An isoleucine set between a glutamate and an arginine marked the binding site on the target, the chemotaxis protein CheW from Caulobacteraceae. A 71-residue minibinder met this largely strand-built surface with its second and third helices. All structures, and the direction of each change in binding, came from computation and were not checked by experiment.

Target sequence: MLISKGDRRELVGFRVGEQAFCIDITSVLEIRGWTPTTPLPRAPDYMKGVVNLRGVVLPIIDLAARLGLPTKEPSARHAIMVVKCGSRTVGLLVEAVSDIVELDDGMRQQTPDMGDDGGPGVIAGIFAVDGEMISLLDLDNVLPPLAEAA

Starting binder sequence: NNKEIKELRKKAKKFMRRFFAKIDGDSEVGKVFEESMKFVKSQGLDLSELEQRKVVLRVFLKVAKEWDARQ

Backbone model:
């Protein structure tokens, strides 16, 4: 099968537990090491809290919790991916950031039929890369619903 | 174009390796990324912020992996 010229998607790969995920490289603003967060009262369980990033309050999402996967206590080995989706900027707490992955349509797999019970929208696609299945996240659905802004 | 980007990657790689050699823990990794963005911007190439960030991300992930392997 031909590799599409100029049509390859560049994605940042990362891991949560034993599962491999990726997001579009254009969404990643920076990568930093884990630092303790300030807890946010009445936030969903997957919201670890906030940090101050150069004067801006950055919400930190525990991606394992958001995806319904086993969680671990954050450590110095964990990373925060600062990502942007639309007008929103958040930090995603992940266990490891791997590498740039390049995908094309030939690697896409059929997504199984899944229920609508609050989970299926977070995966935009599944790809087979070098014998491993990698899930592309839909950042719009990973982020919490927008609250009315001031 | 491609030639200039390849040279930029080489310069960014050298910059990041020096910076990573100075940090004393994972909490400073974000500073490496931030300073690398400033470095790439200072090189004066006609690149969008997105293209600059792609350069930094690609080089950063490679250098950070080297650094982590040496810890």
């Amino acid at each position: 099968m031909l590799i599409s010229k100029g049509d390859r998607r560049e994605l940042v790969g990362f891991r949560v537990g034993e599962q491999a995920f990726c997001i579009d490289i254009t969404s990643v603003l920076e990568i930093r090491g884990w630092t303790p967060t300030t807890p946010l009262p009445r936030a969903p369980d997957y919201m670890k809290g906030v940090v101050n990033l150069r004067g801006v309050v950055l919400p930190i999402i525990d991606l394992a919790a958001r995806l319904g996967l086993p969680t671990k206590e954050p450590s110095a080995r964990h990373a925060i991916m600062v990502v942007k989706c639309g007008s929103r900027t958040v930090g995603l707490l992940v266990e490891a950031v791997s590498d740039i992955v390049e995908l094309d349509d030939g690697m896409r797999q059929q997504t199984p039929d899944m229920g609508d019970d609050g989970g299926p929208g977070v995966i935009a696609g599944i790809f087979a890369v070098d014998g491993e299945m990698i899930s592309l996240l839909d950042l719009d659905n990973v982020l919490p619903p927008l609250a009315e802004a001031a | 174009n491609n030639k200039e980007i390849k040279e930029l990657r080489k310069k960014a790689k050298k910059f990041m390796r020096r910076f990573f050699a100075k940090i004393d823990g994972d909490s400073e990794v974000g500073k490496v990324f931030e300073e690398s963005m400033k470095f790439v911007k200072s090189q004066g190439l006609d690149l969008s912020e997105l293209e600059q960030r792609k350069v930094v991300l690609r080089v950063f992930l490679k250098v950070a992996k080297e650094w982590d392997a040496r810890q």

Each round altered the working design, meaning the best binder so far, and was judged against it. Round 1 introduced Asp26Pro in helix 2, where the aspartate had rested against target Ala76. Predicted affinity rose, and the substitution was kept. Proline touched the same residue, so the contacts did not explain the gain, although a stiffer backbone may have helped.

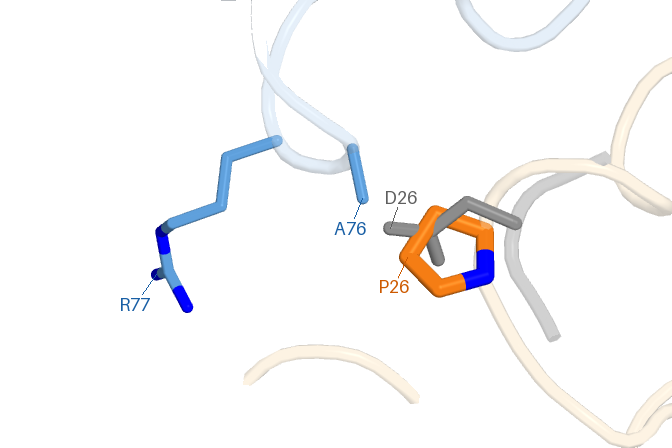
Asp26Pro beside target Ala76 and Arg77, with the old side chain gray, the new one orange and target residues blue. The close-ups each come from a single predicted structure, whose polar contacts are dashed; the text counts only contacts that most of the models share.

In round 2, Leu57Trp replaced a helix 3 leucine that lay against target Ile25, Val28 and Ile31. The variant scored far below the working design and was dropped. It could not be placed reliably on CheW, probably because the indole ring was too large for this aliphatic patch.

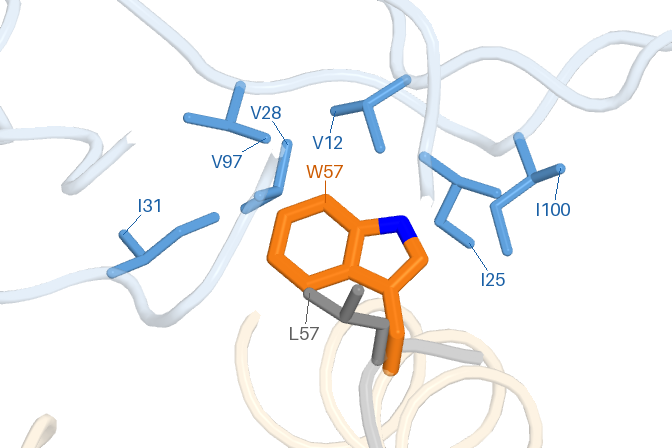
Leu57Trp among target Val12, Ile25, Val28, Ile31, Val97 and Ile100.

Round 3 paired Leu57Val, at the same patch, with Leu61Met, whose leucine had touched target Ile31, Val97, Asp99 and Ile100. The pair was predicted to bind worse and was set aside. Valine no longer reached target Ile31, while methionine gained target Val12 and Ser98 but lost Val97. Either change could have loosened the packing.

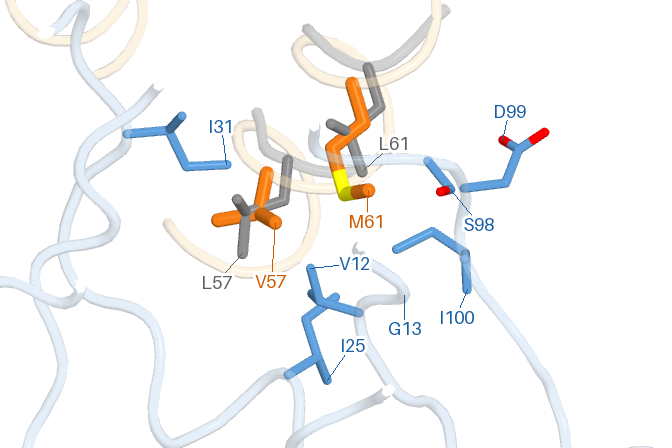
Leu57Val and Leu61Met near target Val12, Ile25, Ile31 and Ser98 to Ile100.

Phe60Asn, in round 4, exchanged a helix 3 ring that sat on target Ile31 for a small amide. Predicted affinity fell sharply, and phenylalanine stayed. Asparagine made no lasting contact with CheW, which suggested that nonpolar cover over that isoleucine mattered.

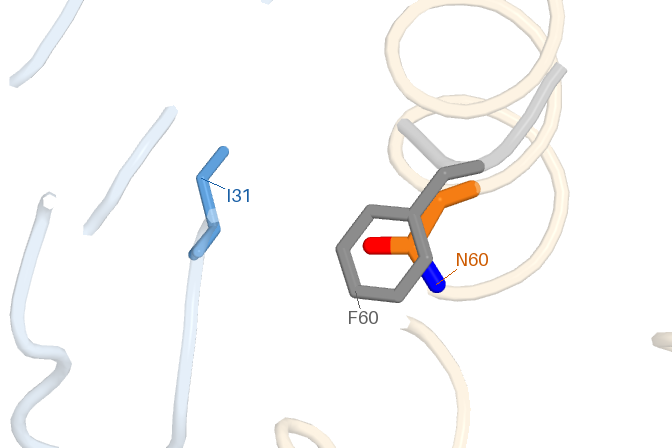
Phe60Asn beside target Ile31.

Round 5 tested Phe33Lys in helix 2, where the ring had leaned on target Leu29 and Glu30. The modelled interaction got much weaker, and lysine was rejected. No dependable bound structure emerged. Any attraction to the nearby glutamate apparently could not replace the ring's broad packing surface.

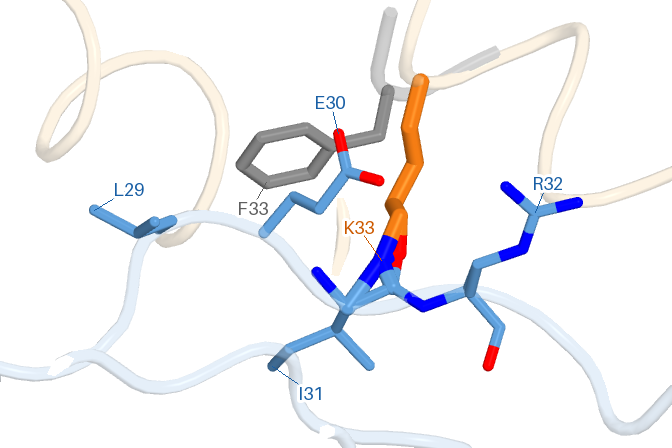
Phe33Lys with target Leu29, Glu30, Ile31 and Arg32.

Arg53Pro followed in round 6. This helix 3 arginine had hydrogen-bonded to the backbone of target Val28 and touched Leu29, while lying near the like charge of target Lys84. Predicted affinity was far lower, so arginine remained. The variant had no well-defined position on CheW. Proline cannot donate that hydrogen bond and may also have distorted the helix.

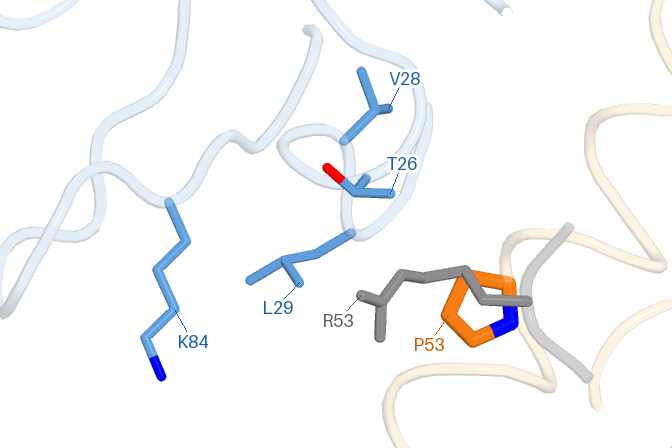
Arg53Pro near target Thr26, Val28, Leu29 and Lys84.

Round 7 combined Leu50Phe and Leu61Lys in helix 3. The first leucine had touched target Thr26, and the second the patch around target Ile31, Val97 and Ile100. The variant scored far below the working design and was discarded. Its binding mode was uncertain. A charge among nonpolar residues was a plausible cause, but the effect of the phenylalanine could not be separated.

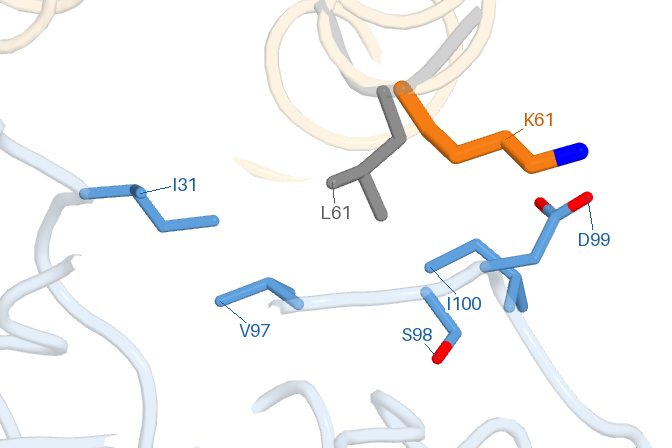
Leu61Lys, overlaid on the earlier design's pose, with target Ile31 and Val97 to Ile100.

In round 8, helix 2 received Gly30Glu and Phe33His. The glycine had only grazed target Ile31, Arg32 and Gly33, and the phenylalanine had covered target Leu29 and Glu30. Predicted affinity fell, and neither was kept. Glutamate formed a salt bridge with target Arg32, histidine hydrogen-bonded to the backbone of target Leu29, and both histidine and binder Leu57 touched target Glu30. These polar bonds perhaps did not repay the cost of shedding water and losing a hydrophobic ring.

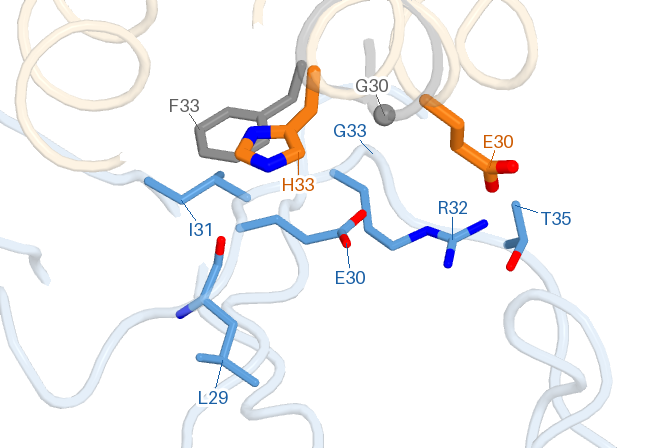
Gly30Glu and Phe33His along target Leu29 to Gly33, with Thr35.

Round 9 brought together Val29Tyr, at a helix 2 valine touching target Arg32, and Leu57Ala, at the leucine on target Ile25, Val28 and Ile31. Predicted affinity was about the same, and the working design stood. Tyrosine extended to target Ile31 and Ala79, whereas alanine retained only target Ile25. Among other shifts, binder Pro26 gained a backbone hydrogen bond with target Gly33, binder Arg9 paired with target Glu10, and binder Glu34 lost its salt bridge to target Arg54. Gains and losses may have cancelled.

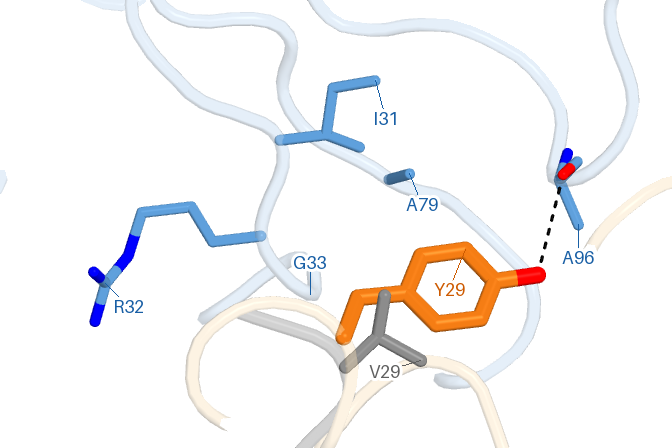
Val29Tyr with target Ile31, Arg32, Gly33, Ala79 and Ala96.

Leu61Asp was tested alone in round 10, replacing the leucine that met target Ile31, Val97, Asp99 and Ile100. The variant was predicted to bind far worse and was dropped. No trustworthy complex was obtained. The carboxylate would probably have been both stripped of water and repelled by target Asp99.

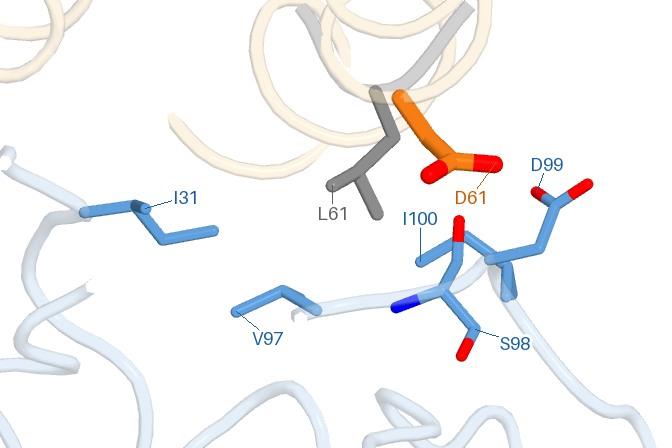
Leu61Asp, overlaid on the earlier design's pose, with target Ile31 and Val97 to Ile100.

Round 11 joined Leu57Ile with Ala64Phe in helix 3. The leucine had touched target Ile25, Val28 and Ile31, while the alanine had no consistent partner. The modelled interaction got stronger, and both substitutions were carried forward. Isoleucine kept target Ile25 and Val28 but not Ile31, and phenylalanine reached target Val97. The added nonpolar contact was a likely contributor, although neither substitution was tested alone.

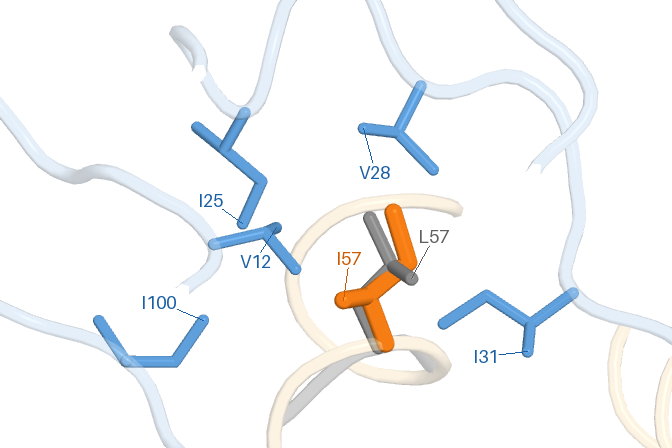
Leu57Ile among target Val12, Ile25, Val28, Ile31 and Ile100.

Lys54Gln and Leu61Phe made up round 12. The helix 3 lysine had formed a salt bridge with target Glu10 and touched Ile25, and the leucine by then met target Val12 as well as its earlier partners. Predicted affinity fell steeply, and the pair was rejected. The binder found no convincing placement, which could have reflected the lost charge pair, crowding by the rigid ring, or both.

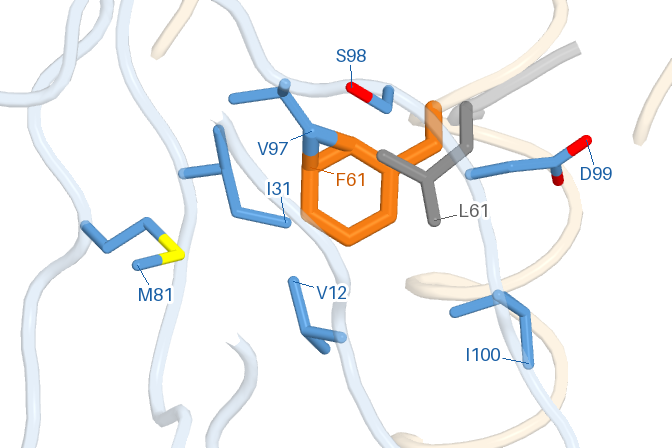
Leu61Phe with target Val12, Ile31, Met81 and Val97 to Ile100.

Round 13 applied Glu34Arg, at a helix 2 glutamate paired with target Arg54, and Ile57Val, at the isoleucine on target Ile25 and Val28. The variant scored about level with the working design and was not adopted. Arginine formed a salt bridge with target Glu30 but lay against the like-charged Arg54, possibly an even trade. Valine preserved the isoleucine's contacts, and binder Phe33 and Phe64 settled onto target Ile31.

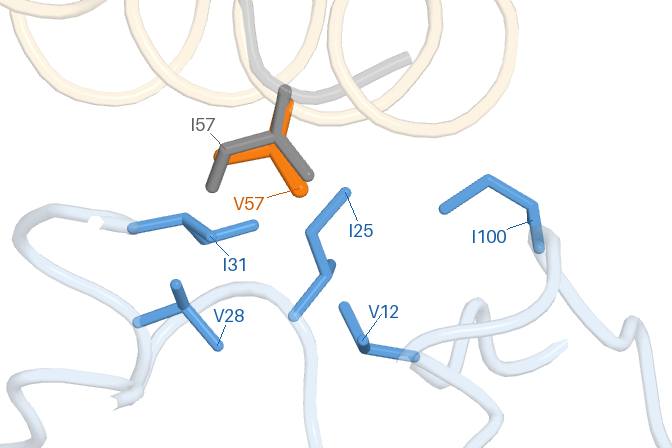
Ile57Val among target Val12, Ile25, Val28, Ile31 and Ile100.

In round 14, Ile57Trp enlarged the side chain facing target Ile25 and Val28. Predicted affinity was much lower, and isoleucine was retained. As in round 2, no reliable complex resulted, again pointing to limited room at this position.

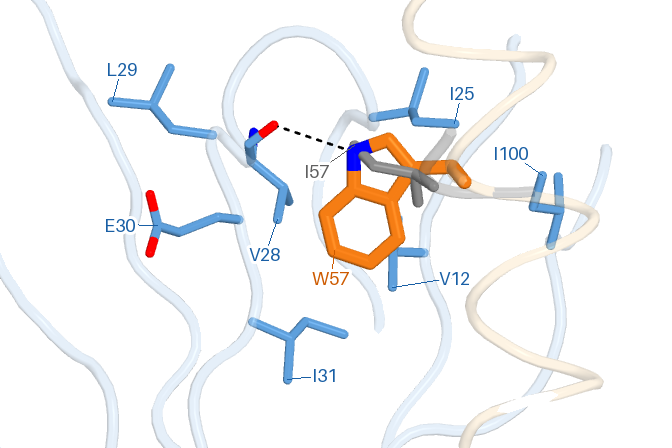
Ile57Trp with target Val12, Ile25, Val28 to Ile31, and Ile100.

Round 15 introduced Lys65Arg and Asp68Ala in helix 3. The lysine had by then only brushed target Ser98 and Asp99, as the aspartate had target Arg77. The variant was predicted to bind better and became the working design. Arginine lay along target Val97 and Ser98, hydrogen-bonded to that serine's backbone and formed a salt bridge with target Asp99. Alanine rested on target Arg77. Elsewhere, binder Glu34 paired with target Arg32, binder Leu61 reached target Ser98, and binder Phe33 shifted from target Leu29 to Ile31. Arginine's reach and multiple hydrogen-bond donors plausibly suited this strand, but the credit belonged to the pair.

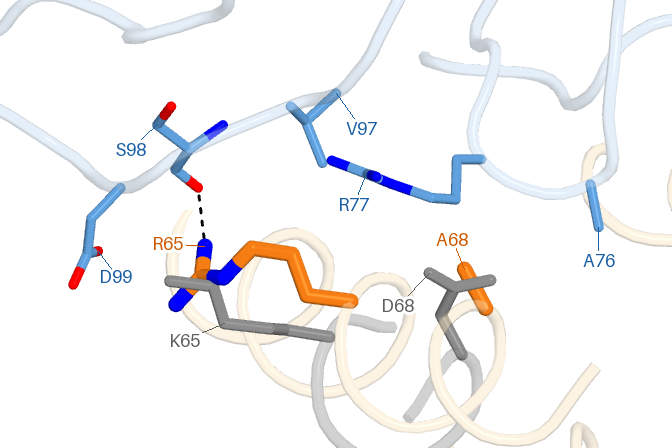
Lys65Arg and Asp68Ala with target Ala76, Arg77 and Val97 to Asp99.

Round 16 made Trp67Met in helix 3 and Gln71Phe at the binder's tail, where both original residues had touched target Ala76. The modelled interaction got weaker, and the pair was set aside. Phenylalanine maintained that contact, but methionine had no stable partner, and binder Leu61 replaced Phe64 on target Ile31. Losing the broad indole surface may have been the cost.

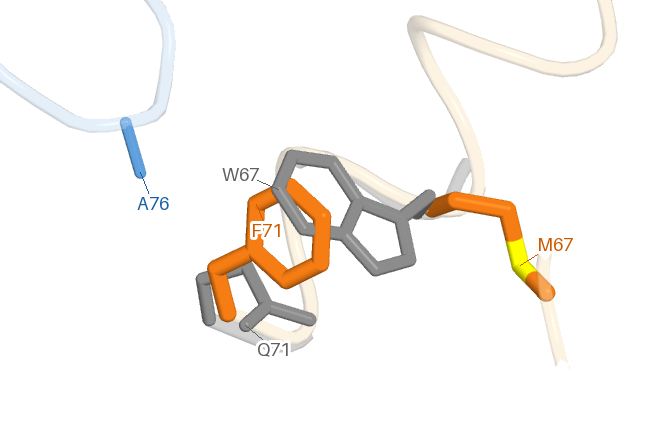
Trp67Met and Gln71Phe beside target Ala76.

In round 17, Phe64Trp altered the ring that lay on target Ile31, Ala79 and Val97. It scored below the working design and was not kept. Tryptophan exchanged target Val97 for Gly33. Binder Ile57 and Leu61 gained target Ile100 and Ile31, respectively, but Leu61 lost target Val12 and Ser98, and binder Val29 lost target Arg32. The larger ring seemed to unsettle the surrounding fit.

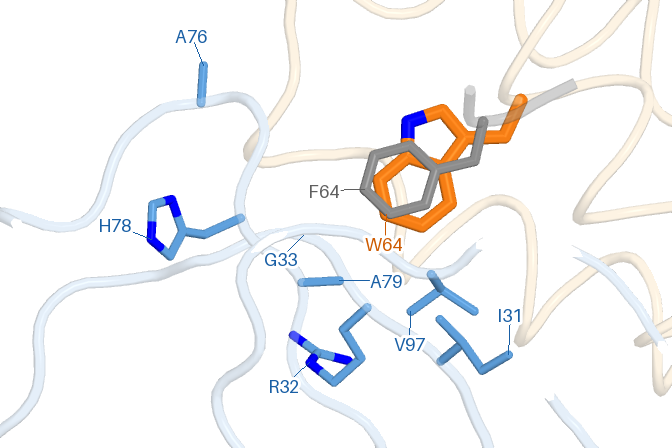
Phe64Trp with target Ile31 to Gly33, Ala76, His78, Ala79 and Val97.

The best design overall came from round 15 and carried Asp26Pro, Leu57Ile, Ala64Phe, Lys65Arg and Asp68Ala. It was predicted to bind far better than the start, and its interface was modelled with confidence.

Final binder sequence: NNKEIKELRKKAKKFMRRFFAKIDGPSEVGKVFEESMKFVKSQGLDLSELEQRKVVIRVFLKVFREWAARQ

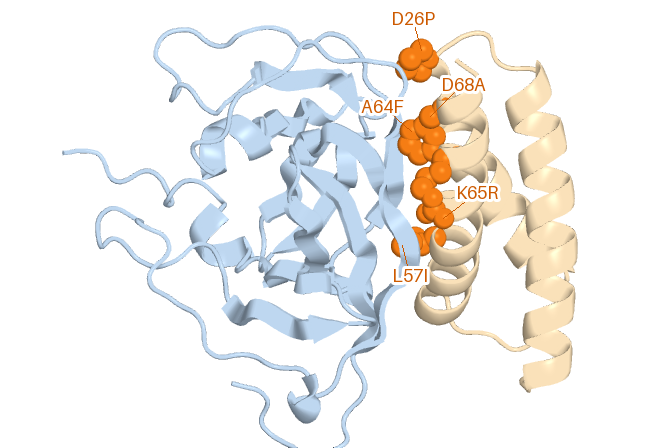
The whole final complex, with the target pale blue, the binder pale orange and side chains that differ from the start as orange spheres.

Taken together, the predictions favored a hydrophobic binder face over target Ile31 and its nonpolar neighbors. On the binder, this meant phenylalanines at 33, 60 and 64, leucine at 61 and a modest aliphatic residue at 57, where valine and alanine were tolerated in some combinations. Around that core, the best model placed binder Arg53 and Arg65 on the target backbone and matched charges: binder Lys54 and Arg58 with target Glu10, binder Lys62 and Arg65 with target Asp99, and binder Glu34 with target Arg32 and Arg54. Binder Pro26, Trp67 and Ala68 covered the target loop at Ala76 and Arg77. The predictions disfavored tryptophan at binder positions 57 and 64, proline at 53, and polar or charged replacements at 33, 60 and 61.